# Mutating a minibinder against an ANTAR domain protein

The target was an ANTAR domain-containing protein from Winslowiella arboricola: MAQRELLERGVRRAALLWAGKQTANYQQLYVATGLTEAQAHQRALTLTDQTAIIMAHKFTEAADRDAWALSRMHGMEMDEAHALLLRHAINVLKRGSTDGQ

The starting binder was a 75-residue minibinder: MESKLDEFLDSRFAAIALEEAAKASLKIARSFGLDKEFQKKLVESFASSDFFQYYVRINKITPDEAIDELLKRLR

Predicted structure:
């Protein structure tokens, strides 16, 4: 429980950091649609929050589904498979949040 | 850990991340009613990200194929 909860919290944090890196891109796209800078910023912040929530949910859901399959196919304990998947989810989000200068 | 399993697991999460990022951009396009040319430009804006480059390399496809696949999935 504690390890799983810490890792799931890590996924949520990584997703928020990743989405935060996208806010400027969202804002530029909203300006391109005709919004003012202020309007675009507010819309971009909202989309950032929504995207982070969806991403974290999708990653956790995939980890839950895949942990069962990995446990059966590779002889891992369920907790081991789940932790492996969550660590990979965190790493993928971190790679995405370190680019986009 | 850079094993074959690690690469497979990373590609699954990278695919999810890429799709959700493109959906966010297309929500903007849909709210404006943009044509296909602009929608393509929005998807292409992710081509410089490490997600996109990692996804392209792991799946051994061209960047254009990846963009076309995303546009199909999001239609």
């Amino acid at each position: 429980m504690a390890q799983r909860e810490l890792l799931e919290r890590g996924v949520r944090r990584a997703a928020l950091l990743w989405a935060g890196k996208q806010t400027a891109n969202y804002q530029q796209l909203y300006v391109a649609t005709g919004l003012t800078e202020a309007q675009a910023h507010q819309r971009a912040l909202t989309l950032t929050d929504q995207t982070a929530i969806i991403m974290a949910h999708k990653f956790t859901e995939a980890a839950d589904r895949d942990a069962w399959a990995l446990s059966r196919m590779h002889g891992m304990e369920m907790d081991e498979a789940h932790a492996l998947l969550l660590r990979h989810a965190i790493n993928v989000l971190k790679r995405g949040s370190t680019d986009g200068q | 850990m850079e094993s074959k399993l690690d690469e497979f697991l990373d590609s699954r999460f990278a695919a999810i991340a890429l799709e959700e990022a493109a959906k966010a951009s297309l929500k903007i396009a849909r709210s404006f009613g943009l044509d296909k040319e602009f929608q393509k430009k929005l998807v292409e804006s992710f081509a410089s990200s490490d997600f996109f480059q990692y996804y392209v390399r792991i799946n051994k496809i061209t960047p254009d194929e990846a963009i076309d696949e995303l546009l199909k999935r999001l239609r």

The site lay mostly on target helices, with hydrophobic residues such as Trp18, Tyr26, Phe59 and Leu85 alongside charged ones such as Lys58 and Arg95. All structures and outcomes here were computed by a structure predictor, and real binding may differ.

Each design was compared with the parent sequence, the best found up to that point. Mutated residues always belong to the binder, and their contact partners to the target.

## The first and third helices

The first design put tryptophan in place of Glu2, which had no steady target contact. It was a poorer predicted binder. No reliable pose emerged, leaving the cause unclear.

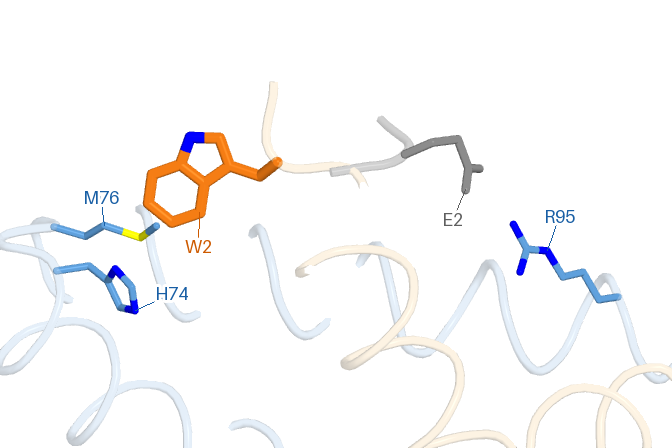
Tryptophan in place of Glu2, laid onto the parent's pose near His74, Met76 and Arg95, with the old side chain gray, the new one orange and target residues blue. Throughout, dashed lines are the polar contacts of just the one model drawn; the discussion ignores those that don't recur across predictions.

Next came tryptophan in place of Glu20, which lay against Ile54 and Met55, and arginine in place of Phe51, which touched Trp18, Val92, Leu93 and Gly96. The calculation disfavored the pair and could not place the binder with confidence. A charge in Phe51's hydrophobic surroundings may have been costly, though either mutation could have been responsible.

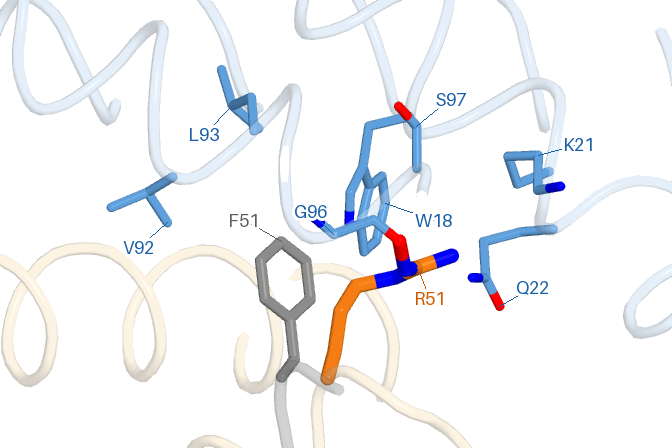
Arginine in place of Phe51, with the target's Trp18, Val92 and Leu93.

Isoleucine in place of Leu9, which contacted Leu84, Leu85 and His88, was paired with phenylalanine in place of Tyr54, which hydrogen-bonded to Arg95. Predicted affinity rose, and this became the parent sequence. Ile9 kept Leu85 and His88, Phe54 only grazed Arg95, and the binder's Phe32 gained Tyr30. These contacts did not clearly explain the gain.

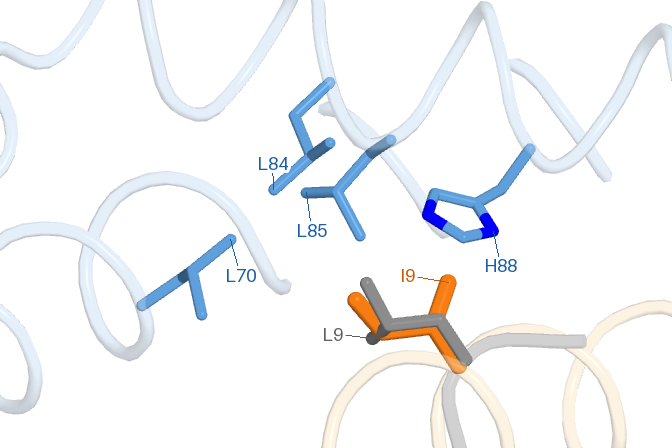
Isoleucine in place of Leu9, with the target's Leu84, Leu85 and His88.

## Around the target's Phe59, Met55 and Leu29

One design had histidine in place of Ile16, which rested on Phe59, and alanine in place of Leu42, which rested on Leu29. Predicted binding was weaker. Both contacts persisted, but the binder's Phe51 lost Trp18. A more polar residue and a smaller one probably covered these hydrophobic spots less well.

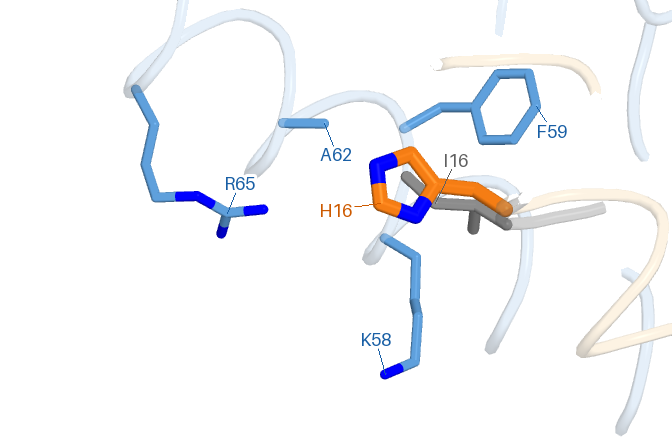
Histidine in place of Ile16, with the target's Lys58, Phe59 and Ala62.

Another had asparagine in place of Glu20, then touching Ile54, Met55 and Lys58, and arginine in place of Phe54, at the edge of Arg95. The result was a predicted loss. Asn20 reached only Met55, and Arg54 brought a positive charge near Arg95. Shorter reach, repulsion or both may have mattered.

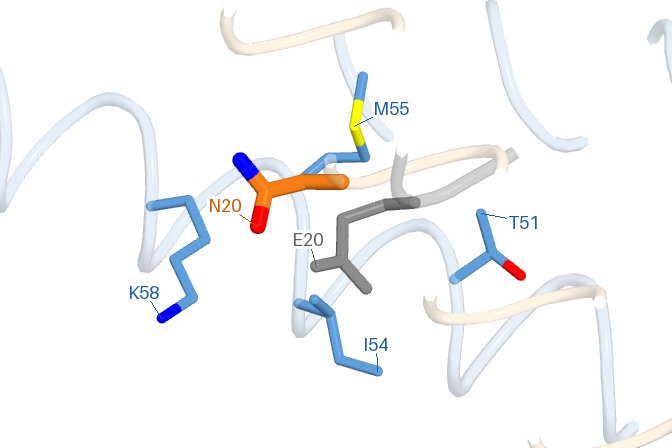
Asparagine in place of Glu20, with the target's Ile54, Met55 and Lys58.

Four mutations then came together: isoleucine in place of Asp6 and glutamate in place of Asp10, both hydrogen-bonded to His88; histidine in place of Ile28, which touched Tyr26, Leu29, Tyr30 and Leu47; and phenylalanine in place of Leu42, on Leu29. The calculation favored this design, and all four were carried forward. Ile6 lay against His88, while Glu10 kept the hydrogen bond and formed a salt bridge with Arg95. His28 hydrogen-bonded to Tyr30, and Phe42 spread over Tyr26, Leu29 and Tyr30. The longer acid and broader ring plausibly helped, but no mutation could be credited alone.

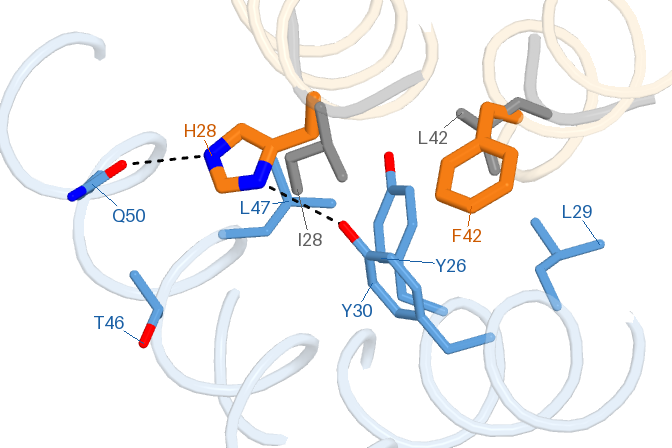
Histidine in place of Ile28 and phenylalanine in place of Leu42, with the old binder laid onto the new pose near the target's Tyr26, Leu29 and Tyr30.

## The second helix and the first helix's hydrophobic face

Tyrosine was tried in place of Phe46, which contacted Trp18, Gln22 and Tyr26. Predicted affinity fell. Tyr46 kept the same partners, so its hydroxyl may have added bulk and polarity without a compensating hydrogen bond.

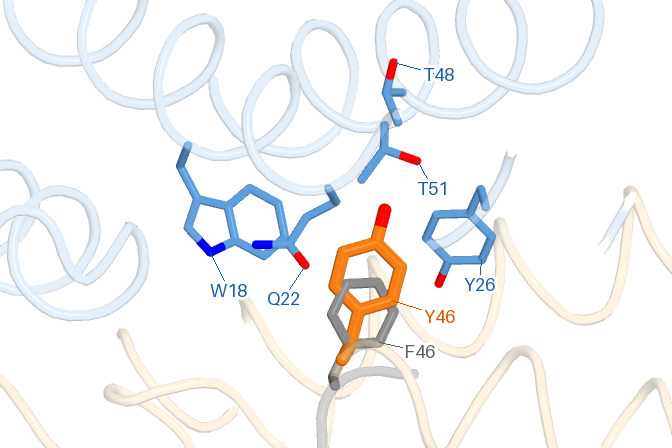
Tyrosine in place of Phe46, with the target's Trp18, Gln22 and Tyr26.

Glutamate went in place of Phe13, which sat among Phe59, Leu85, Ala89 and Val92. Predicted binding was far weaker, and the pose became uncertain. The ring had probably anchored the helix in a hydrophobic pocket, where a carboxylate would be costly to bury.

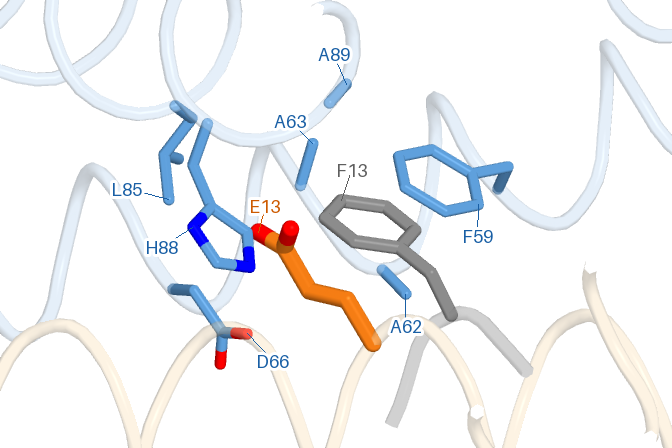
Glutamate in place of Phe13, with the target's Phe59, Leu85 and Ala89.

Serine in place of Ala17, which touched Met55 and Phe59, gave a poorer predicted binder. Ser17 kept only Met55, suggesting that a hydroxyl suited this nonpolar spot less than a plain methyl group.

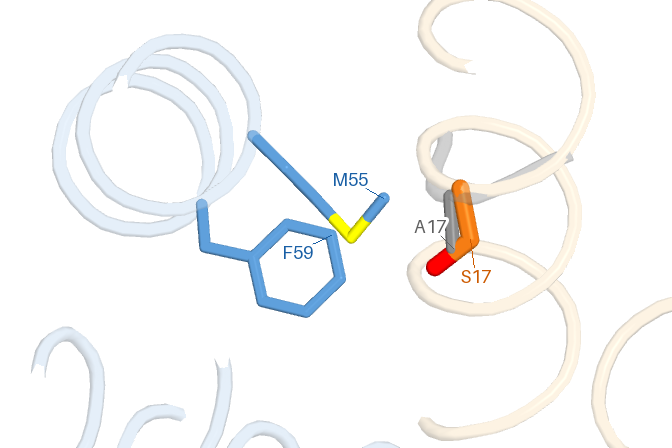
Serine in place of Ala17, with the target's Met55 and Phe59.

With isoleucine in place of Leu5, which met Leu70 and His74, predicted binding was about the same, and the parent sequence stayed. Ile5 kept only His74, so the Leu70 contact apparently mattered little.

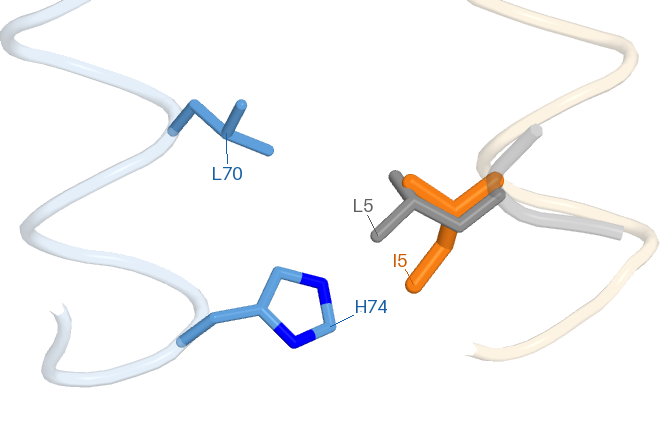
Isoleucine in place of Leu5, with the target's Leu70 and His74.

## Around the target's Tyr26, His88 and Arg95

Valine was put in place of Ser45, which hydrogen-bonded to Tyr26. This brought a predicted gain and was kept. Val45 lay against Gln22, Asn25 and Tyr26, while the binder's Phe42 gained a backbone hydrogen bond to Tyr26 and Lys41 reached Leu29. Closer seating of the second helix seemed to outweigh the hydrogen bonds lost by Ser45 and His28.

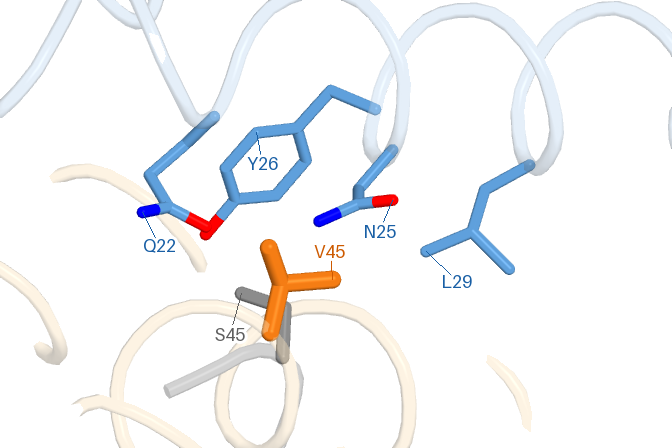
Valine in place of Ser45, with the target's Gln22, Asn25 and Tyr26.

The next design combined asparagine in place of Glu10 (on His88, Val92 and Arg95), tryptophan in place of Ala24 (on Thr51), glutamine in place of Phe32 (on Tyr30, Thr33, Leu35 and Arg43) and valine in place of Phe46 (on Trp18, Gln22 and Tyr26). Predicted affinity fell sharply. Asn10 lacked the salt bridge, and Trp24 met Ile54 instead of Thr51. Gln32 hydrogen-bonded to Arg43 but lost Thr33 and Leu35, while Val46 merely brushed Tyr26. Several of these changes probably added up.

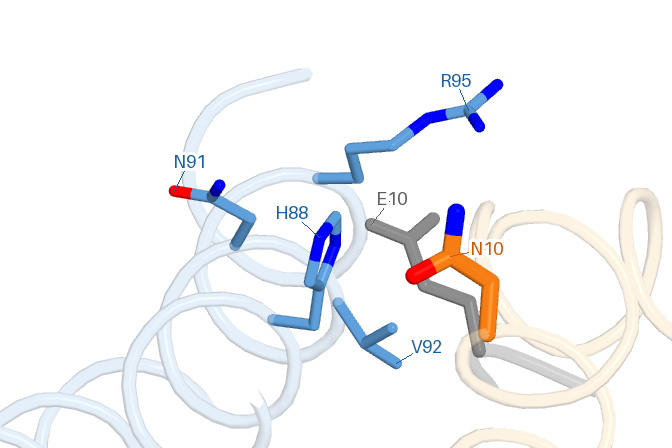
Asparagine in place of Glu10, with the target's His88, Val92 and Arg95.

Methionine in place of Phe54, which by then rested on Arg95, was disfavored by the calculation. Met54 hardly reached Arg95. A flat ring may have supported the arginine better than a flexible chain.

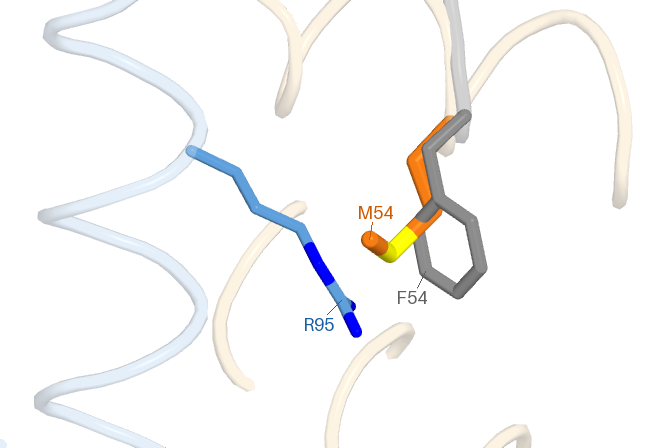
Methionine in place of Phe54, with the target's Arg95.

Histidine in place of Ile6, on His88, accompanied isoleucine in place of Ala17, on Met55 and Phe59. Predicted binding was weaker. His6 still met His88, and Ile17 added Trp18, Val92 and Leu93. Farther off, however, the binder's His28 traded its hydrogen bond to Gln50 for one to Tyr30, and Phe32 and Phe38 lost Thr33 and Ala32, respectively. Bulk at position 17 may have shifted the helix, though its effect was not isolated.

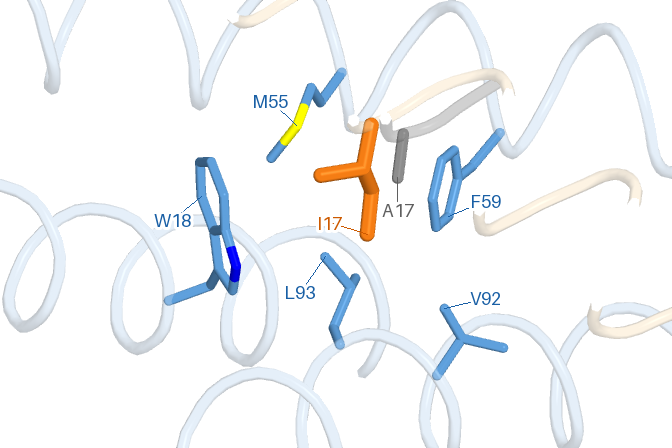
Isoleucine in place of Ala17, with the target's Trp18, Met55, Phe59 and Val92.

## Around the target's Thr51, Trp18 and Lys58

Threonine in place of Ala24, which touched Thr51, made a better predicted binder and became the parent sequence. Thr24 reached Gln50 as well, and the binder's Glu10 gained a hydrogen bond to Asn91, although Ser25 lost its bond to Tyr26. A modest increase in size seemed to fill space beside these polar residues.

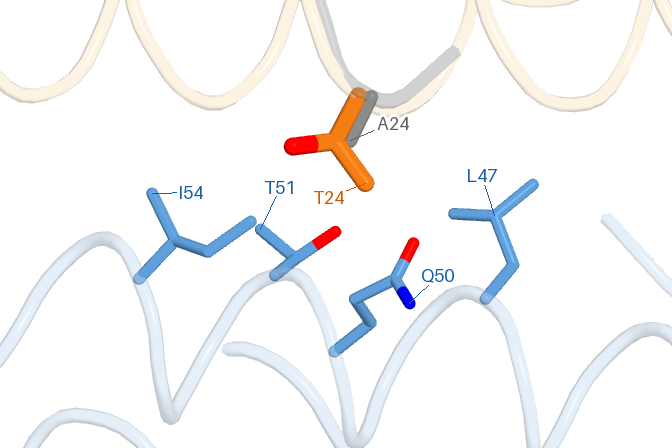
Threonine in place of Ala24, with the target's Gln50 and Thr51.

Leucine then went in place of Phe46, whose only partner at this stage was Trp18. Predicted binding was stronger, and the mutation was retained. Leu46 held Trp18, and the binder's Ser25 regained its hydrogen bond to Tyr26. Leucine may have left more room than an aromatic ring while still reaching Trp18, which valine had not.

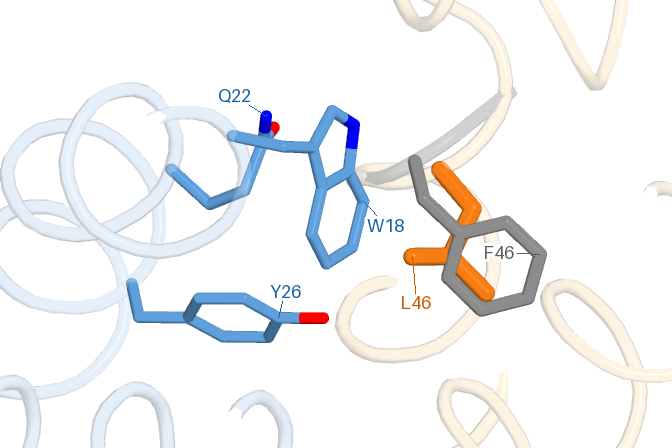
Leucine in place of Phe46, with the target's Trp18, Gln22 and Tyr26.

Another design used alanine in place of Glu10 (on His88, Asn91, Val92 and Arg95), of Ser25 (hydrogen-bonded to Tyr26) and of Val45 (on Asn25 and Tyr26), plus arginine in place of Glu20 (on Ile54 and Lys58). The predicted loss was large. Ala10 gave up the hydrogen bonds and salt bridge, Ala25 its hydrogen bond, and Ala45 the Asn25 contact, while Arg20 set a like charge beside Lys58. Any of these could have contributed.

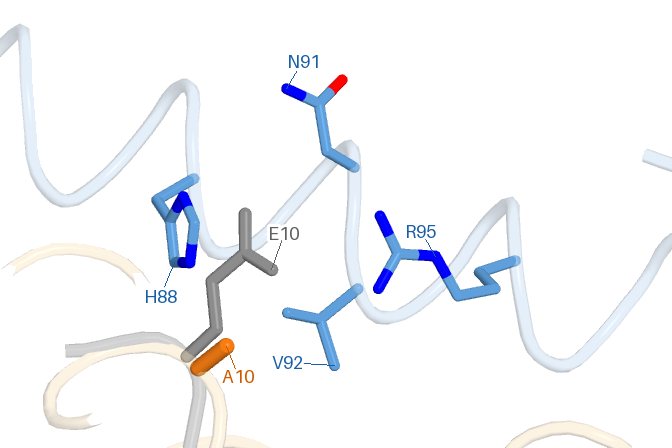
Alanine in place of Glu10, with the target's His88, Asn91 and Arg95.

## The whole interface

The best design carried Ile6, Ile9, Glu10, Thr24, His28, Phe42, Val45, Leu46 and Phe54. It was a far better predicted binder than the start, with a confidently modelled interface.

Its sequence was: MESKLIEFIESRFAAIALEEAAKTSLKHARSFGLDKEFQKKFVEVLASSDFFQFYVRINKITPDEAIDELLKRLR

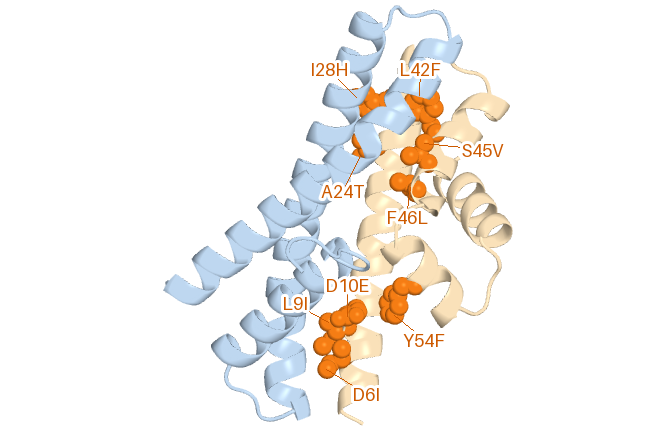
The final complex, with the target pale blue, the binder pale orange and side chains that differ from the start as orange spheres.

The predictions favored a hydrophobic face on the binder's first helix, with Phe13 in the target's Phe59 and Leu85 pocket and a small, nonpolar Ala17 nearby. Threonine suited binder position 24. On the second helix they favored Val45 against the target's Tyr26 and a medium-sized Leu46 against Trp18. On the third, Phe54 was preferred to methionine beside the target's Arg95.

Evidence from combined mutations was less certain. It pointed to hydrophobic rings at binder positions 32, 42 and 51, and to glutamates at 10 and 20, near the target's Arg95 and Lys58.

The calculations argued against charge at binder position 13 and added hydroxyls at 17 and 46, and more tentatively against positive charge facing the target's Lys58 or Arg95. Extra contacts alone did not guarantee stronger predicted binding.